The target is an HPr-rel-A system PqqD family protein from Bacteroidota.

Target sequence: MRIKKNIAISESGFMFNPITGESFTVNPIGTEILQMINDGFESDQIIEAICNKYQVDQHTFDKDLTDFTGMLDHHHLSQHHDKEEA

Starting nanobody, numbered sequentially along its chain: DVQLVESGGGLVQAGGSLRVSCAASGRTFKIVLSGWFRQAPGKEREFVAAIDKSEDKTYYADSVKGRFTISRDSAKNTVYLQMNSLKPEDTAVYYCAAFVPHPGFEPKFYPPYDYWGQGTQVTVSS

Predicted complex (target, then binder):
């Protein structure tokens, strides 16, 4: 998964989708997750990094990450570069 | 907690320029992102430009890129939108908005901004 290249993302958590005209904000942990996605991290790597950093339950965060990435897809902010259309 | 006041709107001919300002007061230190939106009659509010307090990184809607410039004067707690090469389709009420981060360990999406100004009318005559 990665964020579509035309989506603007600020380090303050602002996101803008020029196709839909929609803008969003995410909280600071959401911004960290977006940065890891853009750096090429897979879901298991993101879960490990966040859970180690913030000492949160891995089972709970796995669900939260799934919900968060589902919202990315719902808002048309993400694409699956290896699996899109395949 | 934060108050935003726009100014500088008015009537201008197509091809002209106008600068609108957004003065912030209150707990302005909490603001990490400021932006401009606009709403034409009968249309939904649309994003125009934003400026991130960190590194003054800027963002623009495609419809205004190359014509509009957002900037910030931190000493005055004021954000500016310089609008050049104005077109009649730029006619709208322009709203200033500000975002204050929402801490927490659950990643979440929010509406884009917490605070809004009252708007300033920009009218571009053909």
């Amino acid at each position: 998964m990665r964020i579509k290249k035309n989506i603007a993302i600020s380090e303050s958590g602002f996101m803008f989708n020029p196709i839909t005209g929609e803008s969003f904000t995410v909280n600071p942990i959401g911004t960290e997750i977006l940065q890891m996605i853009n750096d090429g991290f897979e879901s298991d790597q993101i879960i490990e990094a966040i859970c180690n950093k913030y000492q949160v339950d891995q089972h709970t965060f796995d669900k939260d990450l799934t919900d968060f990435t589902g919202m990315l897809d719902h808002h048309h902010l993400s694409q699956h570069h290896d699996k899109e259309e395949a | 907690d934060v108050q935003l006041v726009e100014s500088g709107g008015g009537l201008v001919q197509a091809g002209g320029s106008l600068r609108v300002s957004c003065a912030a007061s209150g707990r302005t230190f909490k603001i990490v992102l400021s932006g401009w939106f606009r709403q034409a009659p009968g249309k939904e509010r649309e994003f125009v430009a934003a400026i991130d307090k960190s590194e003054d990184k800027t963002y623009y809607a495609d419809s205004v890129k190359g014509r509009f410039t957002i900037s910030r004067d931190s000493a005055k707690n004021t954000v500016y939108l310089q609008m050049n090469s104005l077109k009649p389709e730029d006619t709208a009420v322009y709203y200033c908005a500000a975002f204050v981060p929402h801490p927490g360990f659950e990643p979440k999406f929010y509406p884009p901004y917490d605070y809004w100004g009252q708007g300033t009318q920009v009218t571009v005559s053909s």

Every structure and outcome here is computed, with no binding measurements behind it.

## Round 1: Val32Gly

Does binding to the target drop with Val32Gly, in the binder's CDR1 loop?

Result: Yes, it is predicted to drop, so the starting design remains the reference, our best so far. Val32 rests against target Ser12 and hydrogen-bonds to it through its backbone. With glycine, the binder has no reliable pose, perhaps because the loop becomes too flexible.

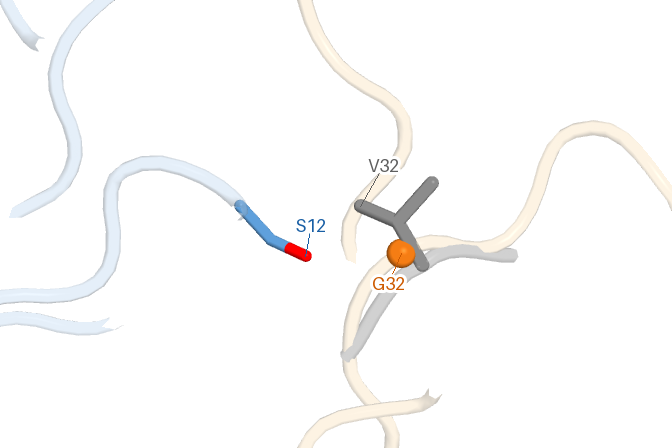
Val32Gly beside target Ser12, with the old side chain gray, the new one orange and the target blue. In every panel, a dashed line is a polar contact in that particular model; the text goes by what most predictions agree on, which may be fewer bonds.

## Round 2: Lys108Gly

Is Lys108Gly, in CDR3, affinity-enhancing, affinity-reducing or neutral?

Result: Affinity-reducing, by prediction. Lys108 uses its backbone to hydrogen-bond with target Asn27. Glycine could in principle do the same, yet the complex becomes uncertain, suggesting that lysine helps the loop hold its shape.

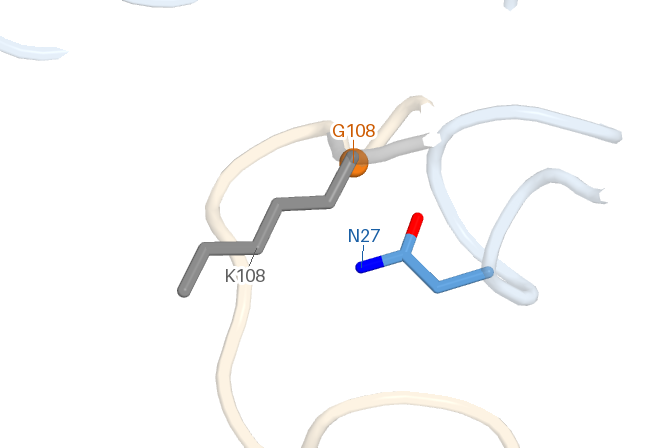
Lys108Gly next to target Asn27.

## Round 3: Pro107Ser

What would you expect Pro107Ser, in CDR3, to do to binding?

Result: Probably weaken it, according to the model. Pro107 nestles among target Ile29, Ile33, Phe61, Asp64 and Phe68, a mostly hydrophobic patch formed by helices. The serine variant cannot be placed reliably; a polar, more flexible residue probably suits this patch poorly.

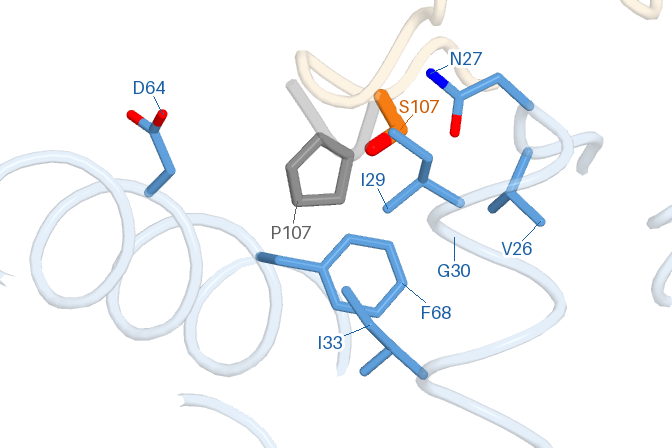
Pro107Ser among target residues including Ile29, Ile33, Asp64 and Phe68.

## Round 4: His102Asp and Phe109Ile

What affinity change is expected from His102Asp with Phe109Ile, both in CDR3?

Result: A predicted increase, and this variant becomes the reference. His102 only grazes target Asn27 and Pro28, whereas Asp102 forms a backbone hydrogen bond to Asn27. The smaller Ile109 keeps phenylalanine's hydrophobic contacts with target Phe24, Val26 and Met71 but gives up Phe68, Leu72, His75 and Leu77.

Nearby, binder Phe99 gains contact with target Val26, while binder Tyr110, Pro111 and Pro112 each lose an interaction. Neither edit is tested alone, so neither can take the credit.

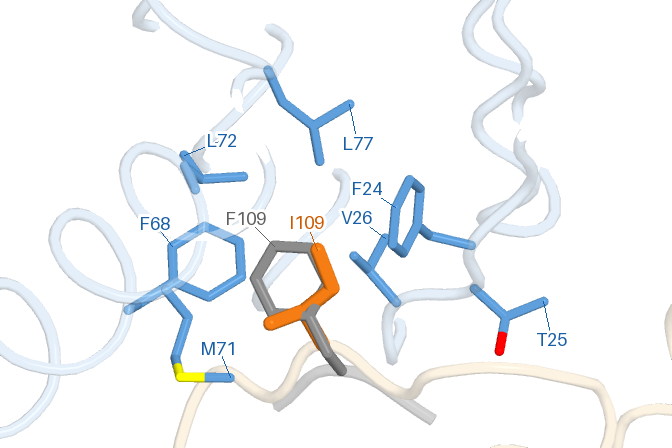
Phe109Ile with target residues including Phe24, Val26, Phe68 and Met71.

## Round 5: Leu33Phe and Lys108Thr

Does binding drop when Leu33Phe in CDR1 joins Lys108Thr in CDR3?

Result: Yes, predicted binding drops sharply. In the reference, Leu33 lies against target Phe14 and Lys108 bonds to target Asn27; the variant has no dependable pose. A bulkier ring might crowd Phe14, or branched threonine might distort CDR3.

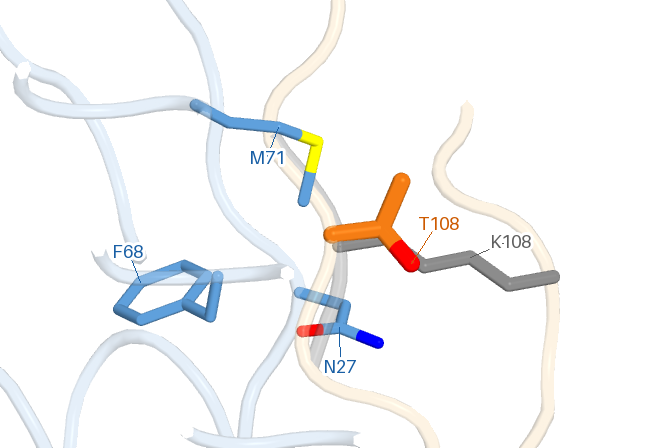
Lys108Thr with target Asn27, Phe68 and Met71.

## Round 6: Asp52Phe

Does Asp52Phe, in CDR2, enhance affinity, reduce it or leave it alone?

Result: It greatly reduces computed affinity. Asp52 hydrogen-bonds to the backbone and side chain of target Ser12. Phenylalanine's ring can make neither bond and adds bulk at a polar loop, which may explain why no convincing complex emerges.

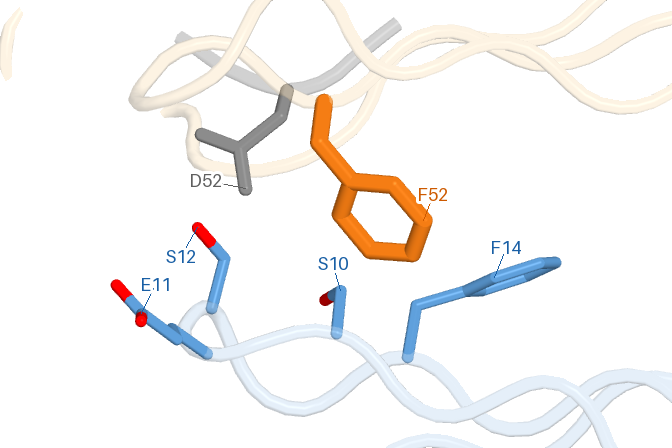
Asp52Phe beside target Ser10, Glu11, Ser12 and Phe14.

## Round 7: Pro101Ala and Lys108Phe

What might the CDR3 pair Pro101Ala and Lys108Phe do to binding strength?

Result: Weaken it severely, the prediction says. Pro101 sits against target Asn27 and Pro28, and Lys108 also holds Asn27. With both replaced, the binder's position is unclear, possibly because the loop loses its shape around that asparagine.

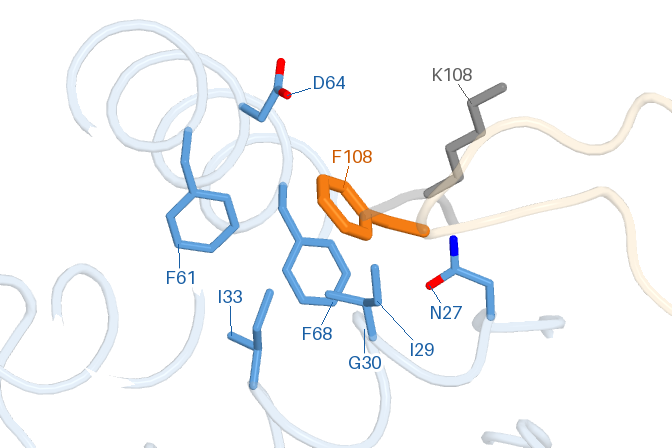
Lys108Phe with target residues including Asn27, Ile29 and Phe68.

## Round 8: Pro107Ser and Lys108Phe

What is the expected affinity change for Pro107Ser plus Lys108Phe?

Result: A large predicted decrease. The pair removes the proline from the target's helical patch and alters its neighbor, which bonds to target Asn27. No trustworthy pose remains. Pro107Ser is already unfavorable in round 3, but this round cannot apportion the loss.

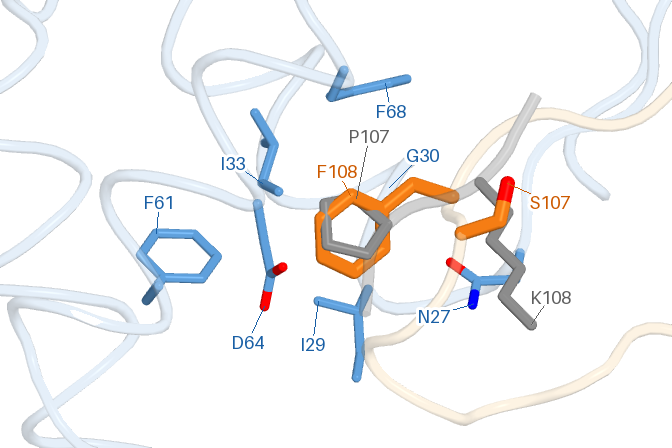
Lys108Phe and Pro107Ser near target Asn27, Ile33, Phe61 and Phe68.

## Round 9: Tyr59Glu and Glu106Asn

Does binding fall with Tyr59Glu in CDR2 and Glu106Asn in CDR3?

Result: Yes, it falls steeply in the model. Tyr59 lies against target Ser10 and Phe14, while Glu106 makes a backbone hydrogen bond to target Asn27 and sits by the negative Asp64. The variant's contacts are unresolved. Asparagine should ease the charge repulsion, so losing the aromatic ring is a plausible, unproven cause.

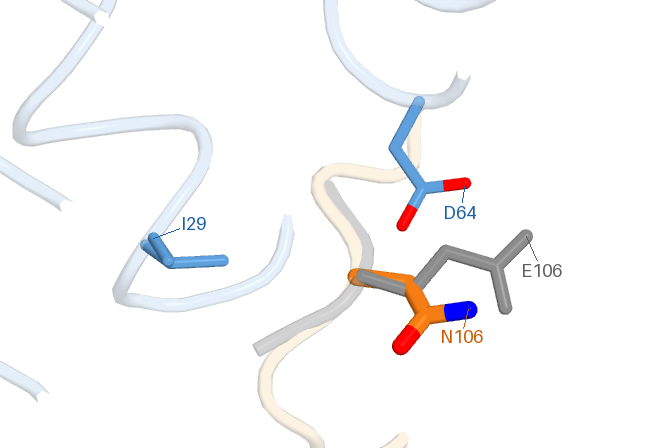
Glu106Asn beside target Ile29 and Asp64.

## Round 10: Lys108Phe

On its own, is Lys108Phe enhancing, reducing or neutral for affinity?

Result: Strongly affinity-reducing, as computed. This edit alone is enough to leave the binder without a settled pose. Since Lys108 bonds to target Asn27 through its backbone, the effect may be indirect, with the ring favoring another loop shape.

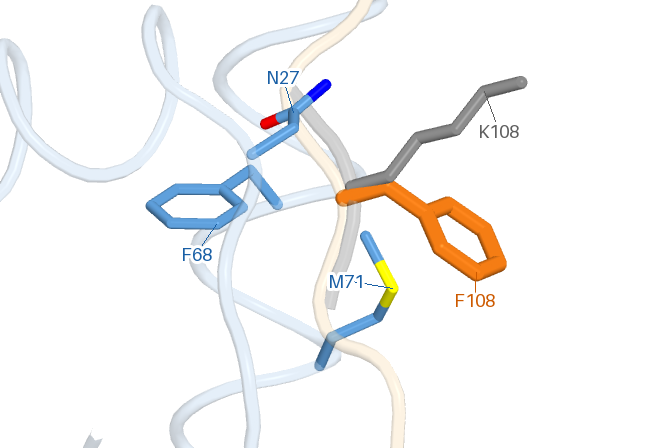
Lys108Phe with target Asn27, Phe68 and Met71.

## Round 11: Ser54Lys and Pro112Ala

What should Ser54Lys in CDR2 and Pro112Ala in CDR3 do to binding, if anything?

Result: They are predicted to strengthen it, and both enter the reference. Ser54 brushes target Ser12, while Lys54 has no steady partner, although its positive charge may suit nearby target Glu11. Pro112 has no stable contact, but Ala112 makes a backbone hydrogen bond to target Thr25, perhaps using the amide hydrogen that proline lacks.

Binder Ile109 also gains target Phe68, and binder Tyr113 loses target Phe14. Either edit could be responsible.

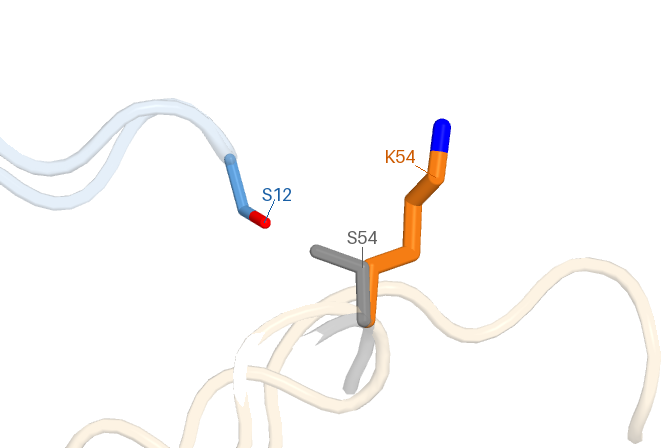
Ser54Lys near target Ser12.

## Round 12: Phe105Asn and Lys108Phe

How is affinity expected to change with Phe105Asn and Lys108Phe in CDR3?

Result: A large modelled decrease. Phe105 leans on target Tyr54 and Val56, a surface that polar asparagine probably suits less well. The variant cannot be positioned with confidence, but Lys108Phe, beside target Asn27, could account for that alone.

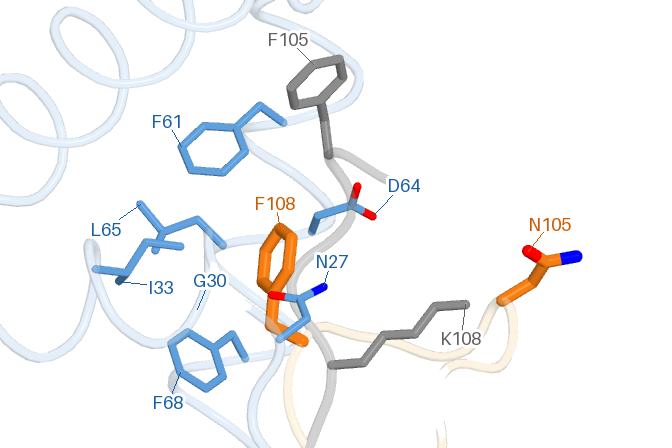
Lys108Phe and Phe105Asn with target residues including Asn27, Phe61 and Phe68.

## Round 13: Pro103Arg

Does binding drop with Pro103Arg, in CDR3?

Result: No, predicted binding climbs, and the edit joins the reference. Pro103 has no lasting target contact, and Arg103 only skims target Pro28. So light a touch does not explain the gain.

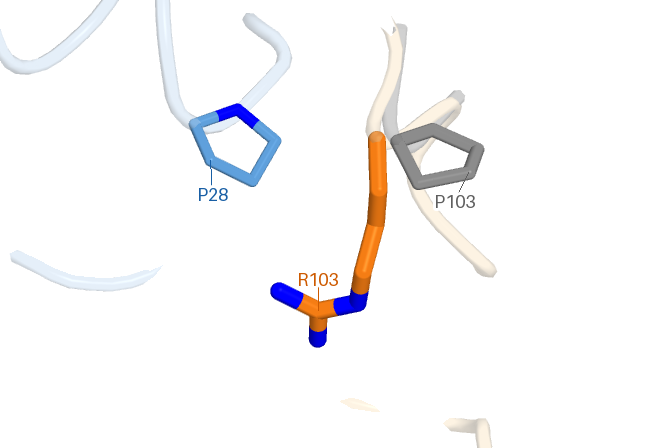
Pro103Arg beside target Pro28.

## Round 14: Gly104Tyr and Lys108Ser

Are Gly104Tyr and Lys108Ser, together in CDR3, affinity-enhancing, affinity-reducing or neutral?

Result: Strongly affinity-reducing in the prediction. Tyr104, like glycine, just grazes target Asn27 and Ile29. Ser108 keeps the backbone bonds to Asn27 and trades lysine's packing for a side-chain hydrogen bond. However, binder Asp102 loses its bond to Asn27 and binder Glu106 stops packing against target Asp64, suggesting that one or both edits shift the loop.

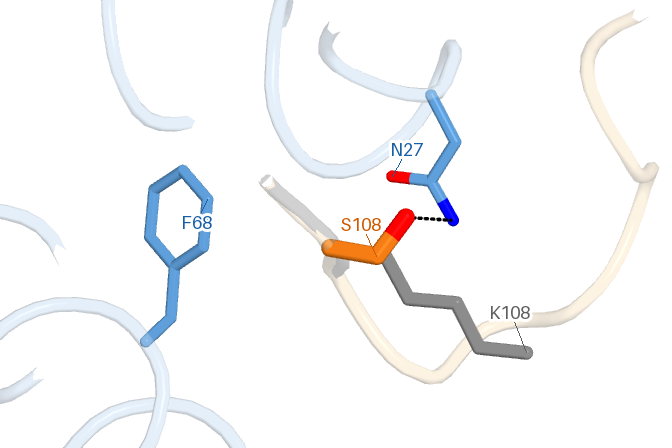
Lys108Ser with target Asn27 and Phe68.

## Round 15: Tyr110Thr

What would you expect Tyr110Thr, in CDR3, to do to binding?

Result: Probably nothing; the prediction is about the same, and the reference keeps tyrosine. Both residues bond backbone to backbone with target Thr25, a strand pairing that threonine should suit. Elsewhere, binder Asp52 loses a hydrogen bond to target Ser10 without evident cost.

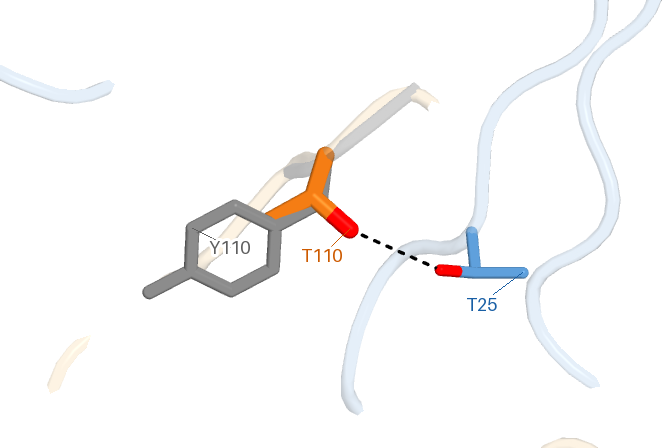
Tyr110Thr alongside target Thr25.

## Round 16: Phe99Leu and Pro101Met

What affinity change should follow Phe99Leu and Pro101Met in CDR3?

Result: A large computed decrease. Phe99 covers target Thr25 and Val26, and Pro101 continues along Asn27 and Pro28. The replacements are hydrophobic too, yet give no credible pose, hinting that ring shape or rigidity matters at one or both positions.

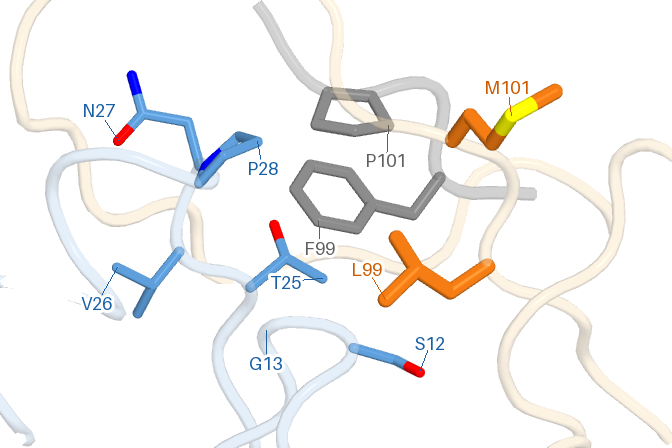
Phe99Leu and Pro101Met near target Thr25, Val26, Asn27 and Pro28.

## Round 17: Leu33Pro

Does binding drop with Leu33Pro, in CDR1?

Result: Yes, it is predicted to drop a long way. Leu33 makes hydrophobic contact with target Phe14, whereas the proline variant's placement is uncertain. Proline has less reach and may also distort the binder's backbone.

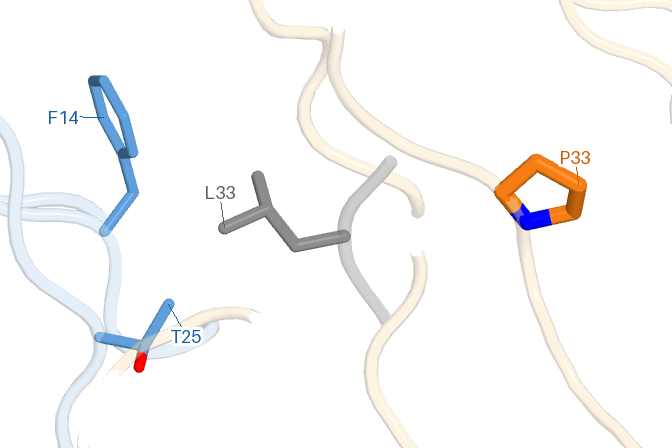
Leu33Pro laid onto the reference's pose, with target Phe14 and Thr25.

## Round 18: Val32Phe

How would you classify Val32Phe, in CDR1: enhancing, reducing or neutral?

Result: Strongly reducing for modelled affinity. Both side chains touch target Ser12. Binder Asp52 loses its bond to target Ser10, but that also happens harmlessly in round 15, so the contacts leave the drop unexplained. Given glycine's earlier result, valine may simply be a suitable size.

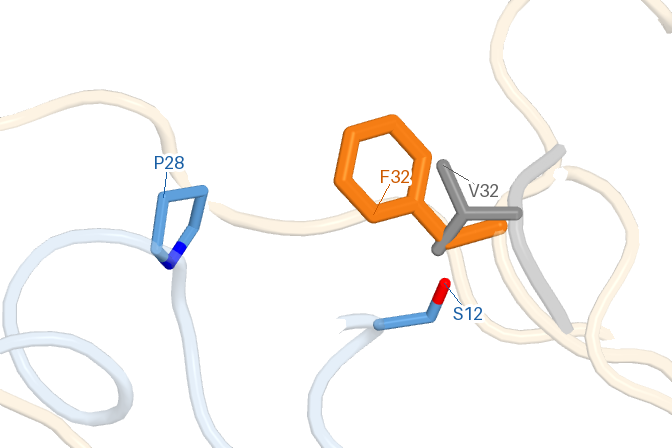
Val32Phe with target Ser12 and Pro28.

## Round 19: Glu55Asp

What is Glu55Asp, in CDR2, likely to do to binding strength?

Result: Strengthen it, by prediction, and the variant becomes the reference. Either acid sits near the like charge of target Glu11, but with aspartate present, binder Lys54 meets Glu11 and forms a salt bridge. The shorter side chain may leave room for that pairing.

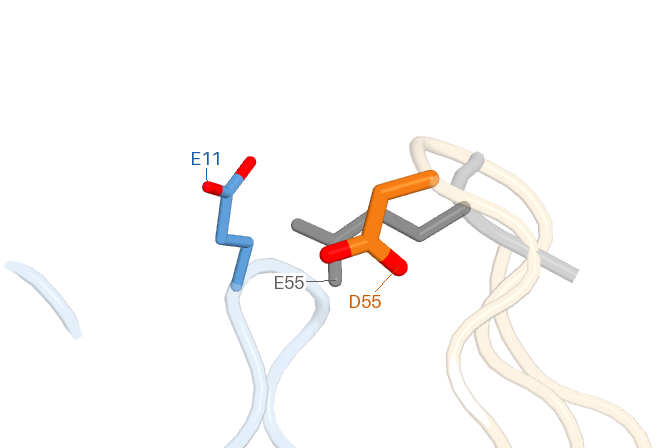
Glu55Asp beside target Glu11.

## What this target wants

The best design carries Ser54Lys, Glu55Asp, His102Asp, Pro103Arg, Phe109Ile and Pro112Ala. It is predicted to bind far better than the start, with a confidently modelled interface.

Final sequence: DVQLVESGGGLVQAGGSLRVSCAASGRTFKIVLSGWFRQAPGKEREFVAAIDKKDDKTYYADSVKGRFTISRDSAKNTVYLQMNSLKPEDTAVYYCAAFVPDRGFEPKIYPAYDYWGQGTQVTVSS

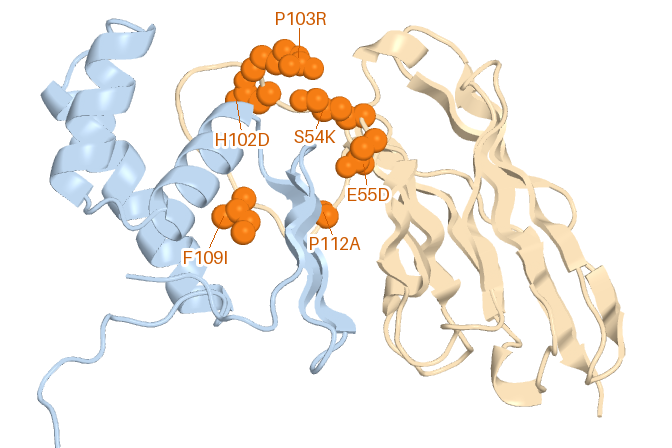
The final complex, with the target pale blue, the binder pale orange and the changed side chains as orange spheres.

The predictions favor a CDR3 whose backbone can hydrogen-bond to target Thr25 and Asn27, through binder positions 102, 106, 108, 110 and 112. Around those bonds they favor hydrophobic side chains: Pro107 in the helical patch, Ile109 against target Phe24, Val26, Phe68 and Met71, and probably the rings of binder Phe99, Pro101 and Phe105, which are only edited in pairs. A backbone contact does not make a side chain expendable. Position 110 tolerates threonine, but every variant that replaces Lys108 fares worse.

Around target Ser10 to Phe14, the predictions favor a binder with compact Val32, hydrogen-bonding Asp52, and Lys54 beside the short Asp55. Binder Leu33, Ala50, Tyr59 and framework Phe47 supply a hydrophobic surface for target Phe14. The modelled results argue against glycine or phenylalanine at binder positions 32 and 108, proline at 33, phenylalanine at 52 and serine at 107.